User: A methionine sits on one of the target's helices, near valine, isoleucine and leucine side chains, with charged residues around them. What does a binder need to fit this site?

Expert: The target is a putative restriction endonuclease domain-containing protein from Myxococcota, possibly just one domain of it. Every structure and binding outcome here comes from computation, and none from measurement.

User: The target sequence is MEEAARRPFTVDEVYRMLEVGILHEDEHVELLDGELVVVSPQGPTHSSLAVVIRRLLERAYGEGFHVRDHSPFLVSQRSLPEPDVSVIRGEPQAYLAEHPTAGDAVLVVEVAITSRPLDRRKARFYAEAGVPMYWLVDVPRRQVEVRTRPQGGTYALTTIVDEDEALALPERGVKVPVAAVLGA

The starting design, a 72-residue helical minibinder, is SKEDEEIRDLSLGLLEFRYNVPASIARSEKTQELFNNTVATVRQLSTAKEIIKFLQQAIKDFKALKKELEAQ

In silico complex, binder last:
């Protein structure tokens, strides 16, 4: 990407711009390492699978967790990604004043309709925040890339789980079939 | 004031993110002209209130121009 020197933003500055009305909530951007990044419009497959996965994880986790879709997760003052699905500790009412952040999320999920460099870039933010497990749902290949063992800005372990297999969940004994994550 | 300069600085950064495209991928000279004029105006306005009001209109102008170009 060709860049002139650009002014990096902080999370507080993004909310300041929203507050004063020069950035609107219906403008779909994420803040990644100080950079505003446009979120592409979602197609029907992406939108439907995010809801399917949210419901599956809500049932699997039950009490003690709640599951969010397309909601901000605070990595740092320079990074506020919006994961497609996130499994967050506790009740949603505990987060009325602050976004979930490091230690609050046990699983983050991104749904990929196409292969994108941004998906690799986003994984490092979740690793930086110490999120214990990250799923990249690879719809074209009908598999899930599972990343674990966060070490600073990387995950030390990547495992591919195919459509006929099931996904282990942090802090729960039940598994979720990959076929169900893909909409079956 | 410090608030006026804060809002100017944020506004210029947002315009750069949103509307400054390299000439090699710009679809229209009209888009570049609108961007340049908008930046110049934000630099000249005196207060945060004027900048915010102007930017809100400028965003509408960019959206209108985009729709016009797409209809061609």
């Amino acid at each position: 990407m060709e860049e002139a020197a650009r002014r990096p933003f902080t999370v507080d500055e993004v909310y300041r711009m929203l507050e004063v009305g020069i950035l609107h909530e219906d403008e779909h951007v994420e803040l990644l390492d100080g950079e505003l990044v446009v979120v592409s419009p979602q197609g029907p497959t992406h939108s439907s699978l995010a809801v399917v996965i949210r419901r599956l994880l809500e049932r699997a986790y039950g009490e003690g967790f709640h599951v969010r879709d397309h909601s901000p997760f605070l990595v740092s003052q320079r990074s506020l990604p919006e994961p497609d699905v996130s499994v967050i500790r506790g009740e949603p009412q505990a987060y009325l004043a602050e976004h979930p952040t490091a230690g609050d999320a046990v699983l983050v999920v991104e749904v990929a309709i196409t292969s994108r460099p941004l998906d690799r870039r986003k994984a490092r933010f979740y690793a930086e925040a110490g999120v214990p497990m990250y799923w990249l749902v690879d719809v074209p290949r009908r598999q899930v890339e599972v990343r674990t063992r966060p070490q600073g800005g990387t995950y030390a372990l990547t495992t591919i789980v195919d459509e006929d297999e099931a996904l282990a969940l942090p802090e729960r004994g039940v598994k979720v079939p990959v076929a169900a994550v893909l909409g079956a | 004031s410090k608030e006026d300069e804060e809002i100017r600085d944020l506004s210029l950064g947002l315009l750069e993110f949103r509307y400054n495209v390299p000439a090699s991928i710009a679809r229209s000279e009209k888009t570049q002209e609108l961007f340049n004029n908008t930046v110049a105006t934000v630099r000249q306005l005196s207060t945060a209130k004027e900048i915010i009001k102007f930017l809100q209109q400028a965003i509408k102008d960019f959206k209108a121009l985009k729709k016009e170009l797409e209809a061609q």

The first trial is Glu6Tyr/Gly13Arg/Pro22Lys. In the binder, Glu6 forms a salt bridge with target Arg16, Gly13 grazes target Phe9, and loop residue Pro22 has no steady contact. What happens?

Expert: The variant scores far below the parent sequence, meaning the best design so far, and cannot be placed reliably on the target. A lost salt bridge or crowding by arginine could be responsible.

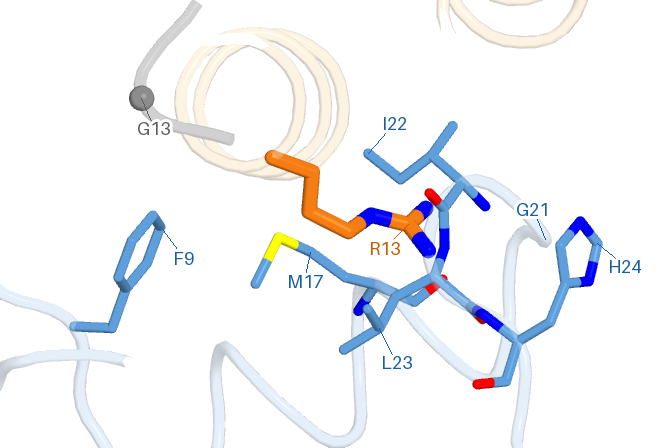
Gly13Arg laid onto the parent's pose near target Phe9, Met17 and Ile22, with the old side chain gray, the new one orange and target residues blue. In every panel, a dashed line is a polar contact in that particular model; only those that persist from model to model count as bonds in the text.

User: What about Arg18Trp/Gln56Asn/Lys60Glu? Arg18, in the binder's first helix, pairs with target Glu27. In its third helix, Gln56 hydrogen-bonds to the backbone of target Gly21, while Lys60 has no lasting partner.

Expert: Predicted binding is much weaker, with no dependable pose. Tryptophan cannot replace arginine's positive charge, which may matter, though the mutations are not separated.

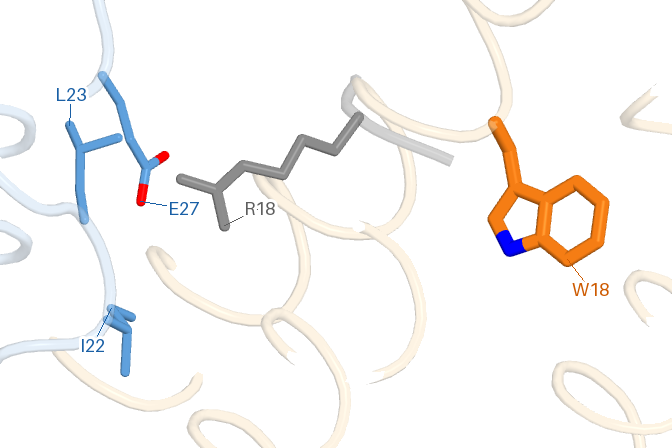
Arg18Trp laid onto the parent's pose beside target Ile22, Leu23 and Glu27.

User: And Asp9Glu/Phe17Asn? Binder Asp9 lies against target Arg7 in a salt bridge, and Phe17 rests on target strand residues Val29, Leu36 and Val38.

Expert: The modelled interface deteriorates sharply, and the binder shifts. Glu9 keeps the bridge but approaches the like charge of target Glu13. Asn17 touches target Phe9 and hydrogen-bonds to the backbone of Arg7, Gly34 and Leu36, while binder Ile52 and Gln56 lose their contacts. The new bonds apparently cannot make up for these changes.

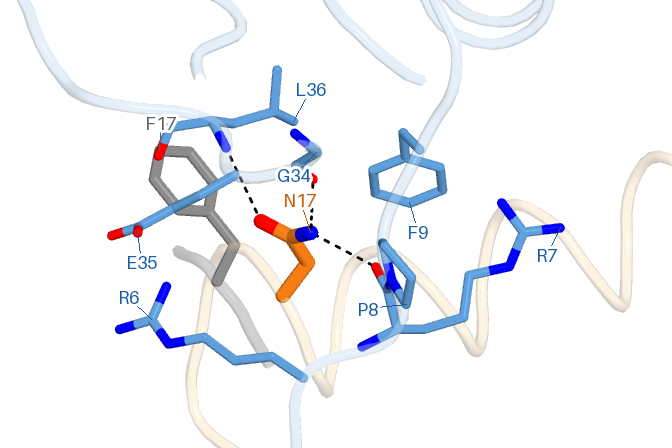
Phe17Asn among target Arg7, Phe9, Gly34 and Leu36.

User: Take Leu10Asp/Arg18Lys/Pro22Asn. Binder Leu10 nestles among target Phe9, Glu13, Arg16 and Met17, Arg18 bridges to target Glu27, and Pro22 has no regular partner.

Expert: This variant is predicted to bind far worse, and its placement is uncertain. Lysine retains the positive charge, so I suspect aspartate most: burying a charge beside the target's Phe9 and Met17 should be costly.

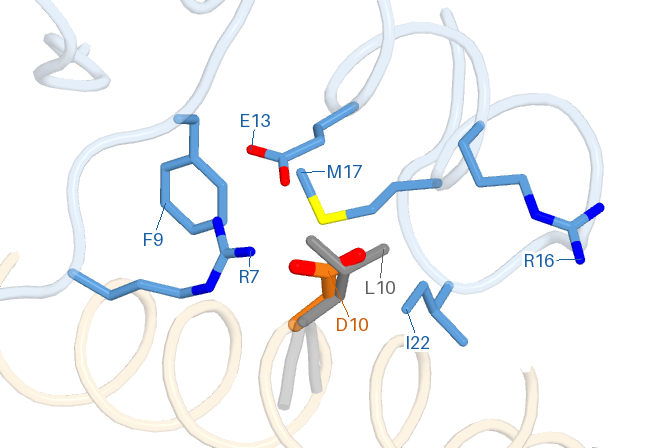
Leu10Asp laid onto the parent's pose among target Phe9, Glu13, Arg16 and Met17.

User: How does Glu16Leu/Phe17Tyr fare? Binder Glu16 only brushes target Arg6, and Phe17 covers target Val29, Leu36 and Val38.

Expert: It scores about level with the parent sequence, which stays. Leu16 meets target Ala5, Tyr17 lies against target Arg6, Arg7, Phe9 and Glu35 instead, and binder Leu14 loses target Met17. The ring seems to find alternative packing of similar value.

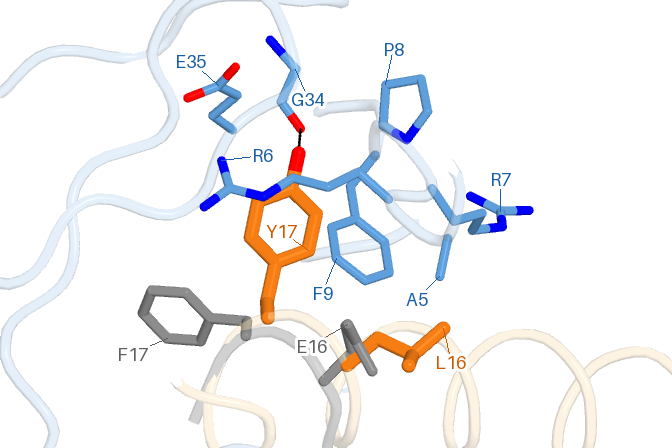
Phe17Tyr and Glu16Leu near target Ala5, Arg6, Arg7, Phe9 and Glu35.

User: What of Ser11Ala/Ile59Phe? These binder residues, in the first and third helices, each skim target Ile22.

Expert: Predicted binding is essentially unchanged, so neither mutation is kept. Ala11 still skims that isoleucine and Phe59 has no steady contact, suggesting that both positions are peripheral.

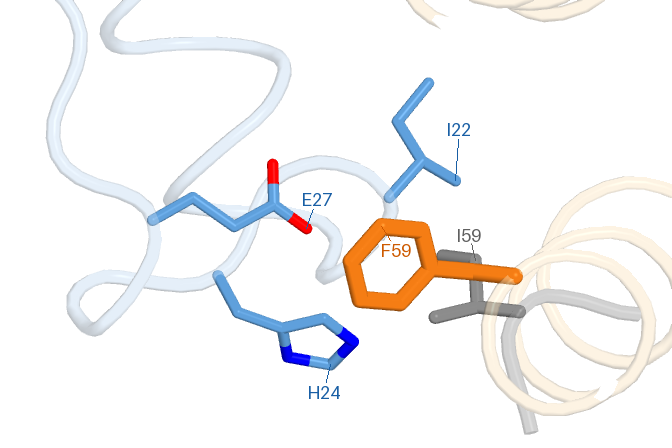
Ile59Phe near target Ile22, His24 and Glu27.

User: Consider Glu3Arg/Glu16Gln/Ile59Met. Binder Glu3 forms a salt bridge with target Arg16, while Glu16 and Ile59 lightly touch target Arg6 and Ile22, respectively.

Expert: The design falls far below the parent sequence, without a trustworthy pose. Charge reversal at position 3 is a plausible cause, since it replaces attraction to the target's Arg16 with repulsion.

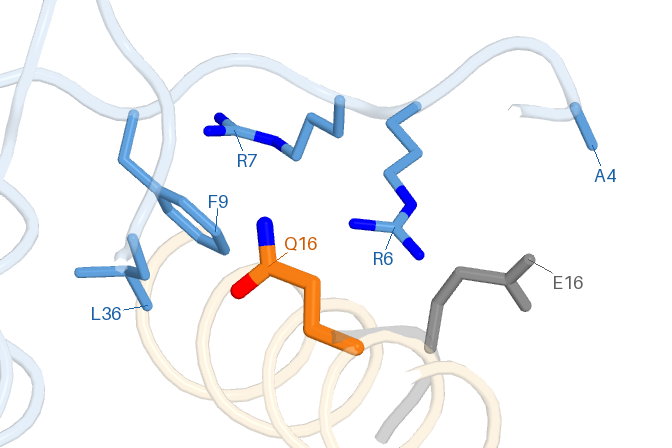
Glu16Gln laid onto the parent's pose near target Arg6, Arg7 and Phe9.

User: And Asp9Ser/Arg18Trp? The original binder residues pair with target Arg7 and Glu27, respectively.

Expert: Much weaker binding is predicted, and no clear arrangement emerges. Both mutations remove a salt-bridging charge. Trp18 has now appeared in two poor variants, though never alone.

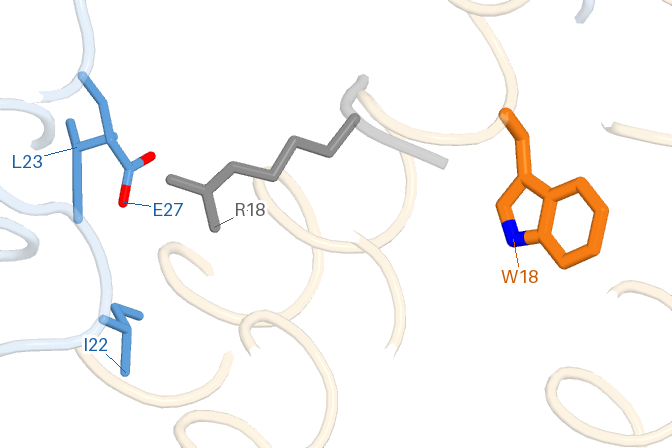
Arg18Trp laid onto the parent's pose, with target Ile22, Leu23 and Glu27.

User: What happens with Ile7Val/Ile52Pro? Binder Ile7 leans on target Val20, and Ile52, in the third helix, on both Val20 and Ile22.

Expert: The modelled interface deteriorates badly. Val7 only grazes target Ile22, Pro52 has no stable contact, and Asp9 loses its packing against target Arg7. Binder Glu16 and Asn20 gain hydrogen bonds to the target's Arg7 backbone and Arg6. Uncovering target Val20 probably outweighs these, and proline may also distort the helix.

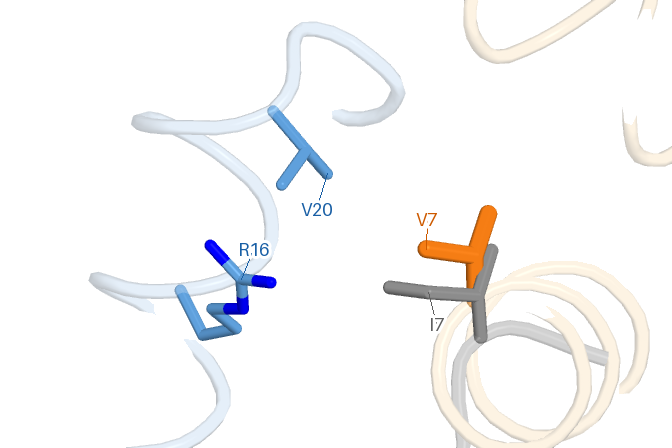
Ile7Val beside target Arg16 and Val20.

User: How about Glu16Asp/Ile59Val? Binder Glu16 has only a faint contact with target Arg6, as does Ile59 with target Ile22.

Expert: It is predicted to bind much worse, with no reliable placement. The contacts do not explain this, although both replacements generally suit helices less well.

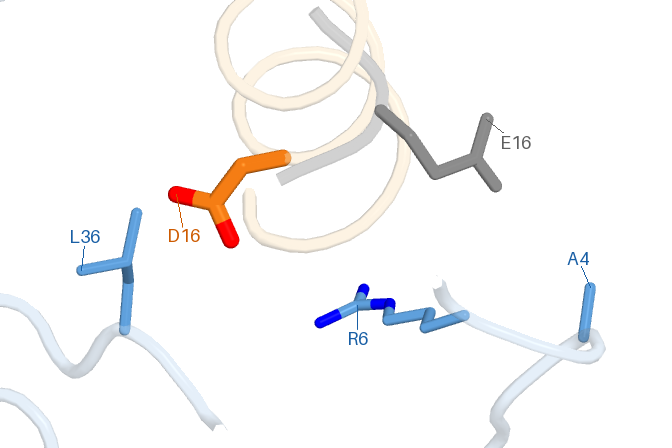
Glu16Asp laid onto the parent's pose near target Ala4, Arg6 and Leu36.

User: Take Glu3Val/Leu14Ile/Phe17His. Binder Glu3 pairs with target Arg16, Leu14 sits against target Met17, Ile22 and Leu23, and Phe17 covers the hydrophobic strand residues.

Expert: The variant scores far below the parent sequence, and its pose is doubtful. It loses a charge, branches position 14 nearer the backbone and makes the ring at 17 more polar. Any of these could contribute.

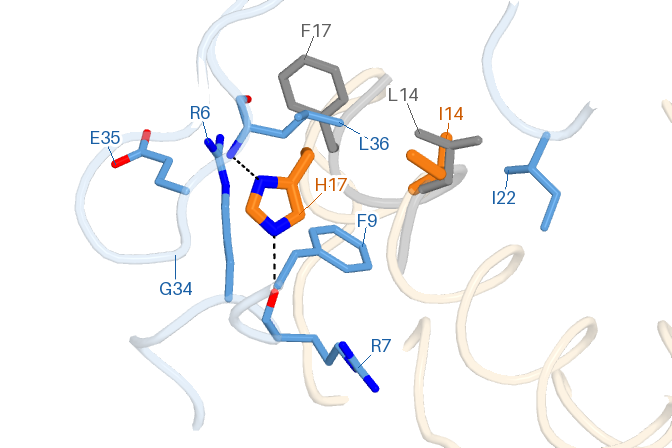
Phe17His and Leu14Ile near target Phe9, Ile22 and Leu36.

User: And Glu16Met/Arg18Phe/Glu33Thr? Binder Glu16 brushes target Arg6, Arg18 bridges to target Glu27, and Glu33, in the second helix, makes no steady contact.

Expert: Predicted binding weakens greatly, leaving no convincing pose. Position 16 accepted leucine earlier, so losing the bridge to target Glu27 seems the likelier cause.

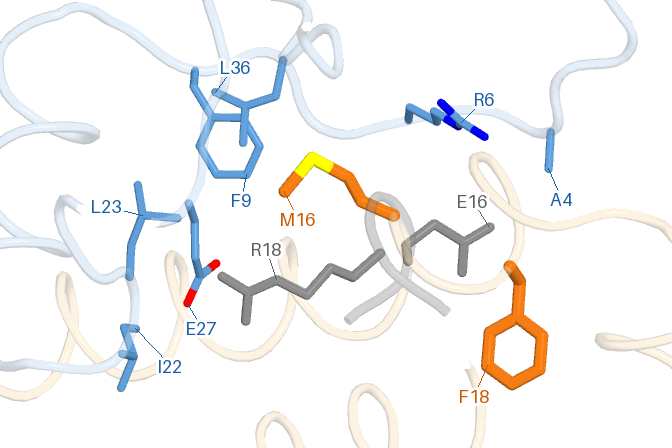
Glu16Met and Arg18Phe laid onto the parent's pose near target Arg6, Leu23 and Glu27.

User: What about Glu3Lys/Glu6Asn? Both binder glutamates form salt bridges with target Arg16.

Expert: A large deterioration of the modelled interface follows, and the binder finds no settled position. The target's arginine loses both acidic partners and faces a positive lysine, which suggests that this charge pairing matters.

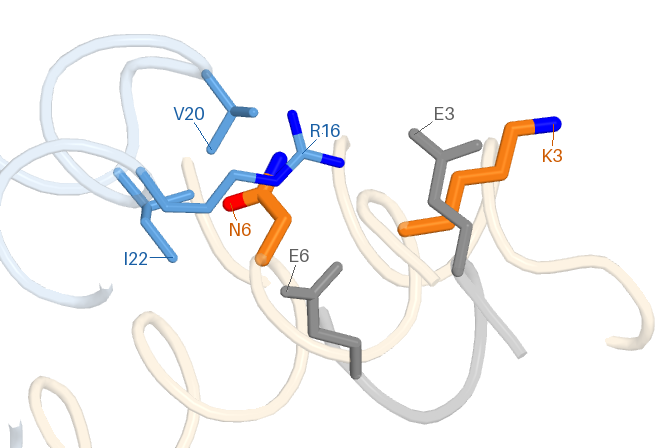
Glu3Lys and Glu6Asn laid onto the parent's pose near target Arg16 and Val20.

User: Consider Leu14Phe/Leu55Tyr/Gln56Asn. Binder Leu14 contacts target Met17, Ile22 and Leu23, Leu55 rests on target Ile22, and Gln56 bonds to the target's Gly21 backbone.

Expert: This design is predicted to bind better and becomes the parent sequence, carrying all three mutations forward. Phe14 keeps leucine's partners and reaches target Leu36. Tyr55 lies against target Ile22 and hydrogen-bonds to its backbone, while Asn56 bonds to target His24. Binder Ile52 loses its contact with Ile22. Fuller packing and the new bonds may help, but no mutation can be credited alone.

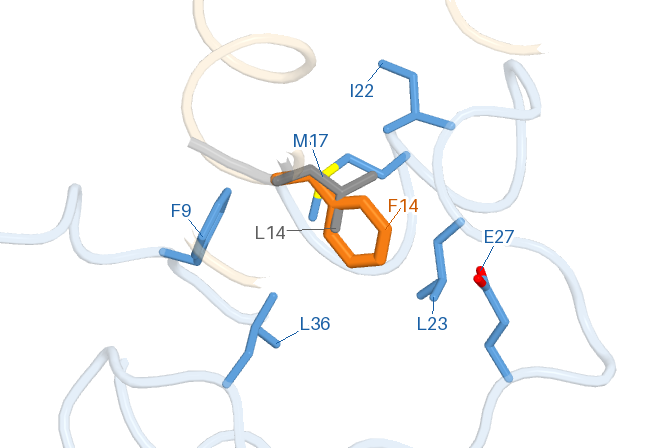
Leu14Phe among target Met17, Ile22, Leu23 and Leu36.

User: From there, what does Phe14Leu/Ala23Ile do? Phe14 touches target Met17, Ile22, Leu23 and Leu36, and binder loop residue Ala23 grazes target Met1.

Expert: It scores much the same, so the parent sequence stays. Leu14 gives up target Leu36, and Ile23 has no steady contact. Binder Tyr55 loses its hydrogen bond, Asn56 switches to the target's Gly21 backbone, Arg18 bonds to the target's Ile22 backbone, and Ile52 regains that isoleucine. Neither the ring at 14 nor one particular hydrogen-bond pattern appears essential.

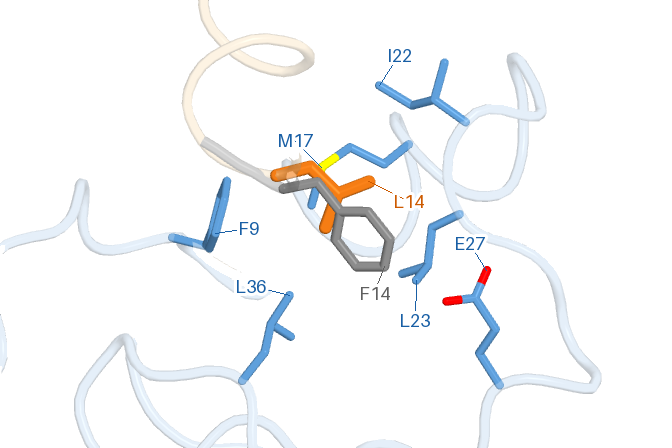
Phe14Leu among target Met17, Ile22, Leu23 and Leu36.

User: And Asn20His/Tyr55Lys? Binder loop residue Asn20 lightly touches target Arg6, and Tyr55 meets both the side chain and backbone of target Ile22.

Expert: Predicted binding is far weaker, with no credible pose. Lysine may put an unwelcome charge beside the target's hydrophobic Ile22, though histidine could share the blame.

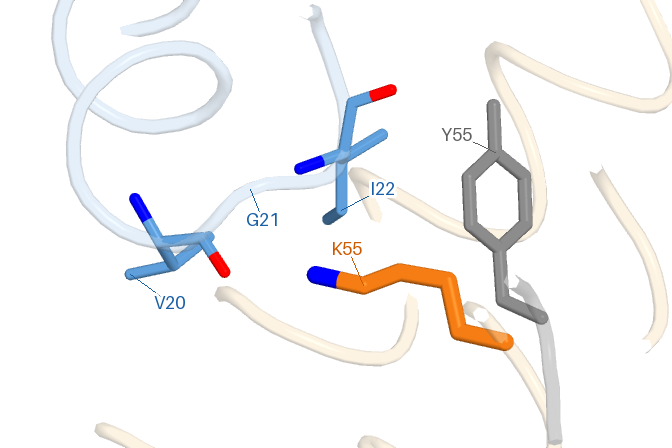
Tyr55Lys laid onto the parent's pose beside target Val20, Gly21 and Ile22.

User: What about Phe35Tyr/Tyr55Met? Phe35, in the binder's second helix, has no steady target contact, while Tyr55 leans on target Ile22 and bonds to its backbone.

Expert: The modelled interface improves, and both mutations enter the parent sequence. Tyr35 still has no regular partner, Met55 only brushes target Ile22, and binder Glu16 now rests against target Arg6. These contacts do not readily explain the gain, but the tyrosine's hydrogen bond looks dispensable.

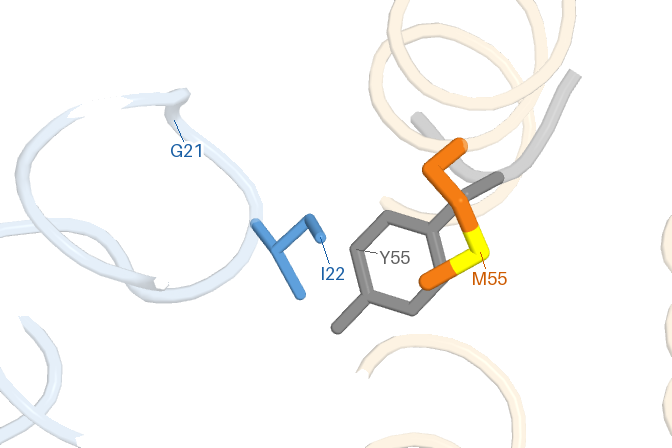
Tyr55Met beside target Gly21 and Ile22.

User: Which design is best overall?

Expert: That last one, which carries Leu14Phe/Phe35Tyr/Leu55Met/Gln56Asn relative to the start. It scores above the starting design, and its interface is predicted with confidence.

Its sequence is SKEDEEIRDLSLGFLEFRYNVPASIARSEKTQELYNNTVATVRQLSTAKEIIKFMNQAIKDFKALKKELEAQ

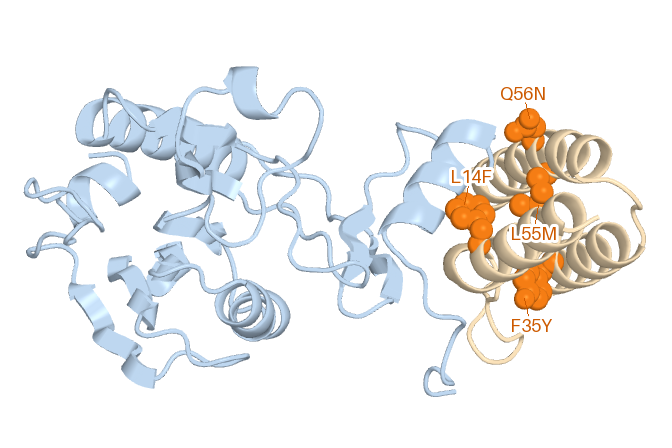
The final complex, with the target pale blue, the binder pale orange and side chains that differ from the start as orange spheres.

User: So what does this target want from a binder?

Expert: The predictions favor a helix with a hydrophobic face bordered by complementary charges. Binder Leu10 fits among target Phe9, Glu13, Arg16 and Met17. Phenylalanine or leucine at 14 covers target Met17, Ile22 and Leu23. Position 17 suits phenylalanine against target Val29, Leu36 and Val38, with tyrosine tolerated in a different arrangement. Isoleucines at 7 and 52 cover target Val20, and position 55 accepts leucine, tyrosine or methionine near target Ile22.

Around this core, the predictions favor Glu3 and Glu6 opposite target Arg16, Asp9 opposite target Arg7, and Arg18 opposite target Glu27. They argue against removing or reversing those charges, placing charged or small polar residues on the hydrophobic face, and putting proline in a contacting helix. Because every trial combines mutations, these preferences for individual positions remain inferences.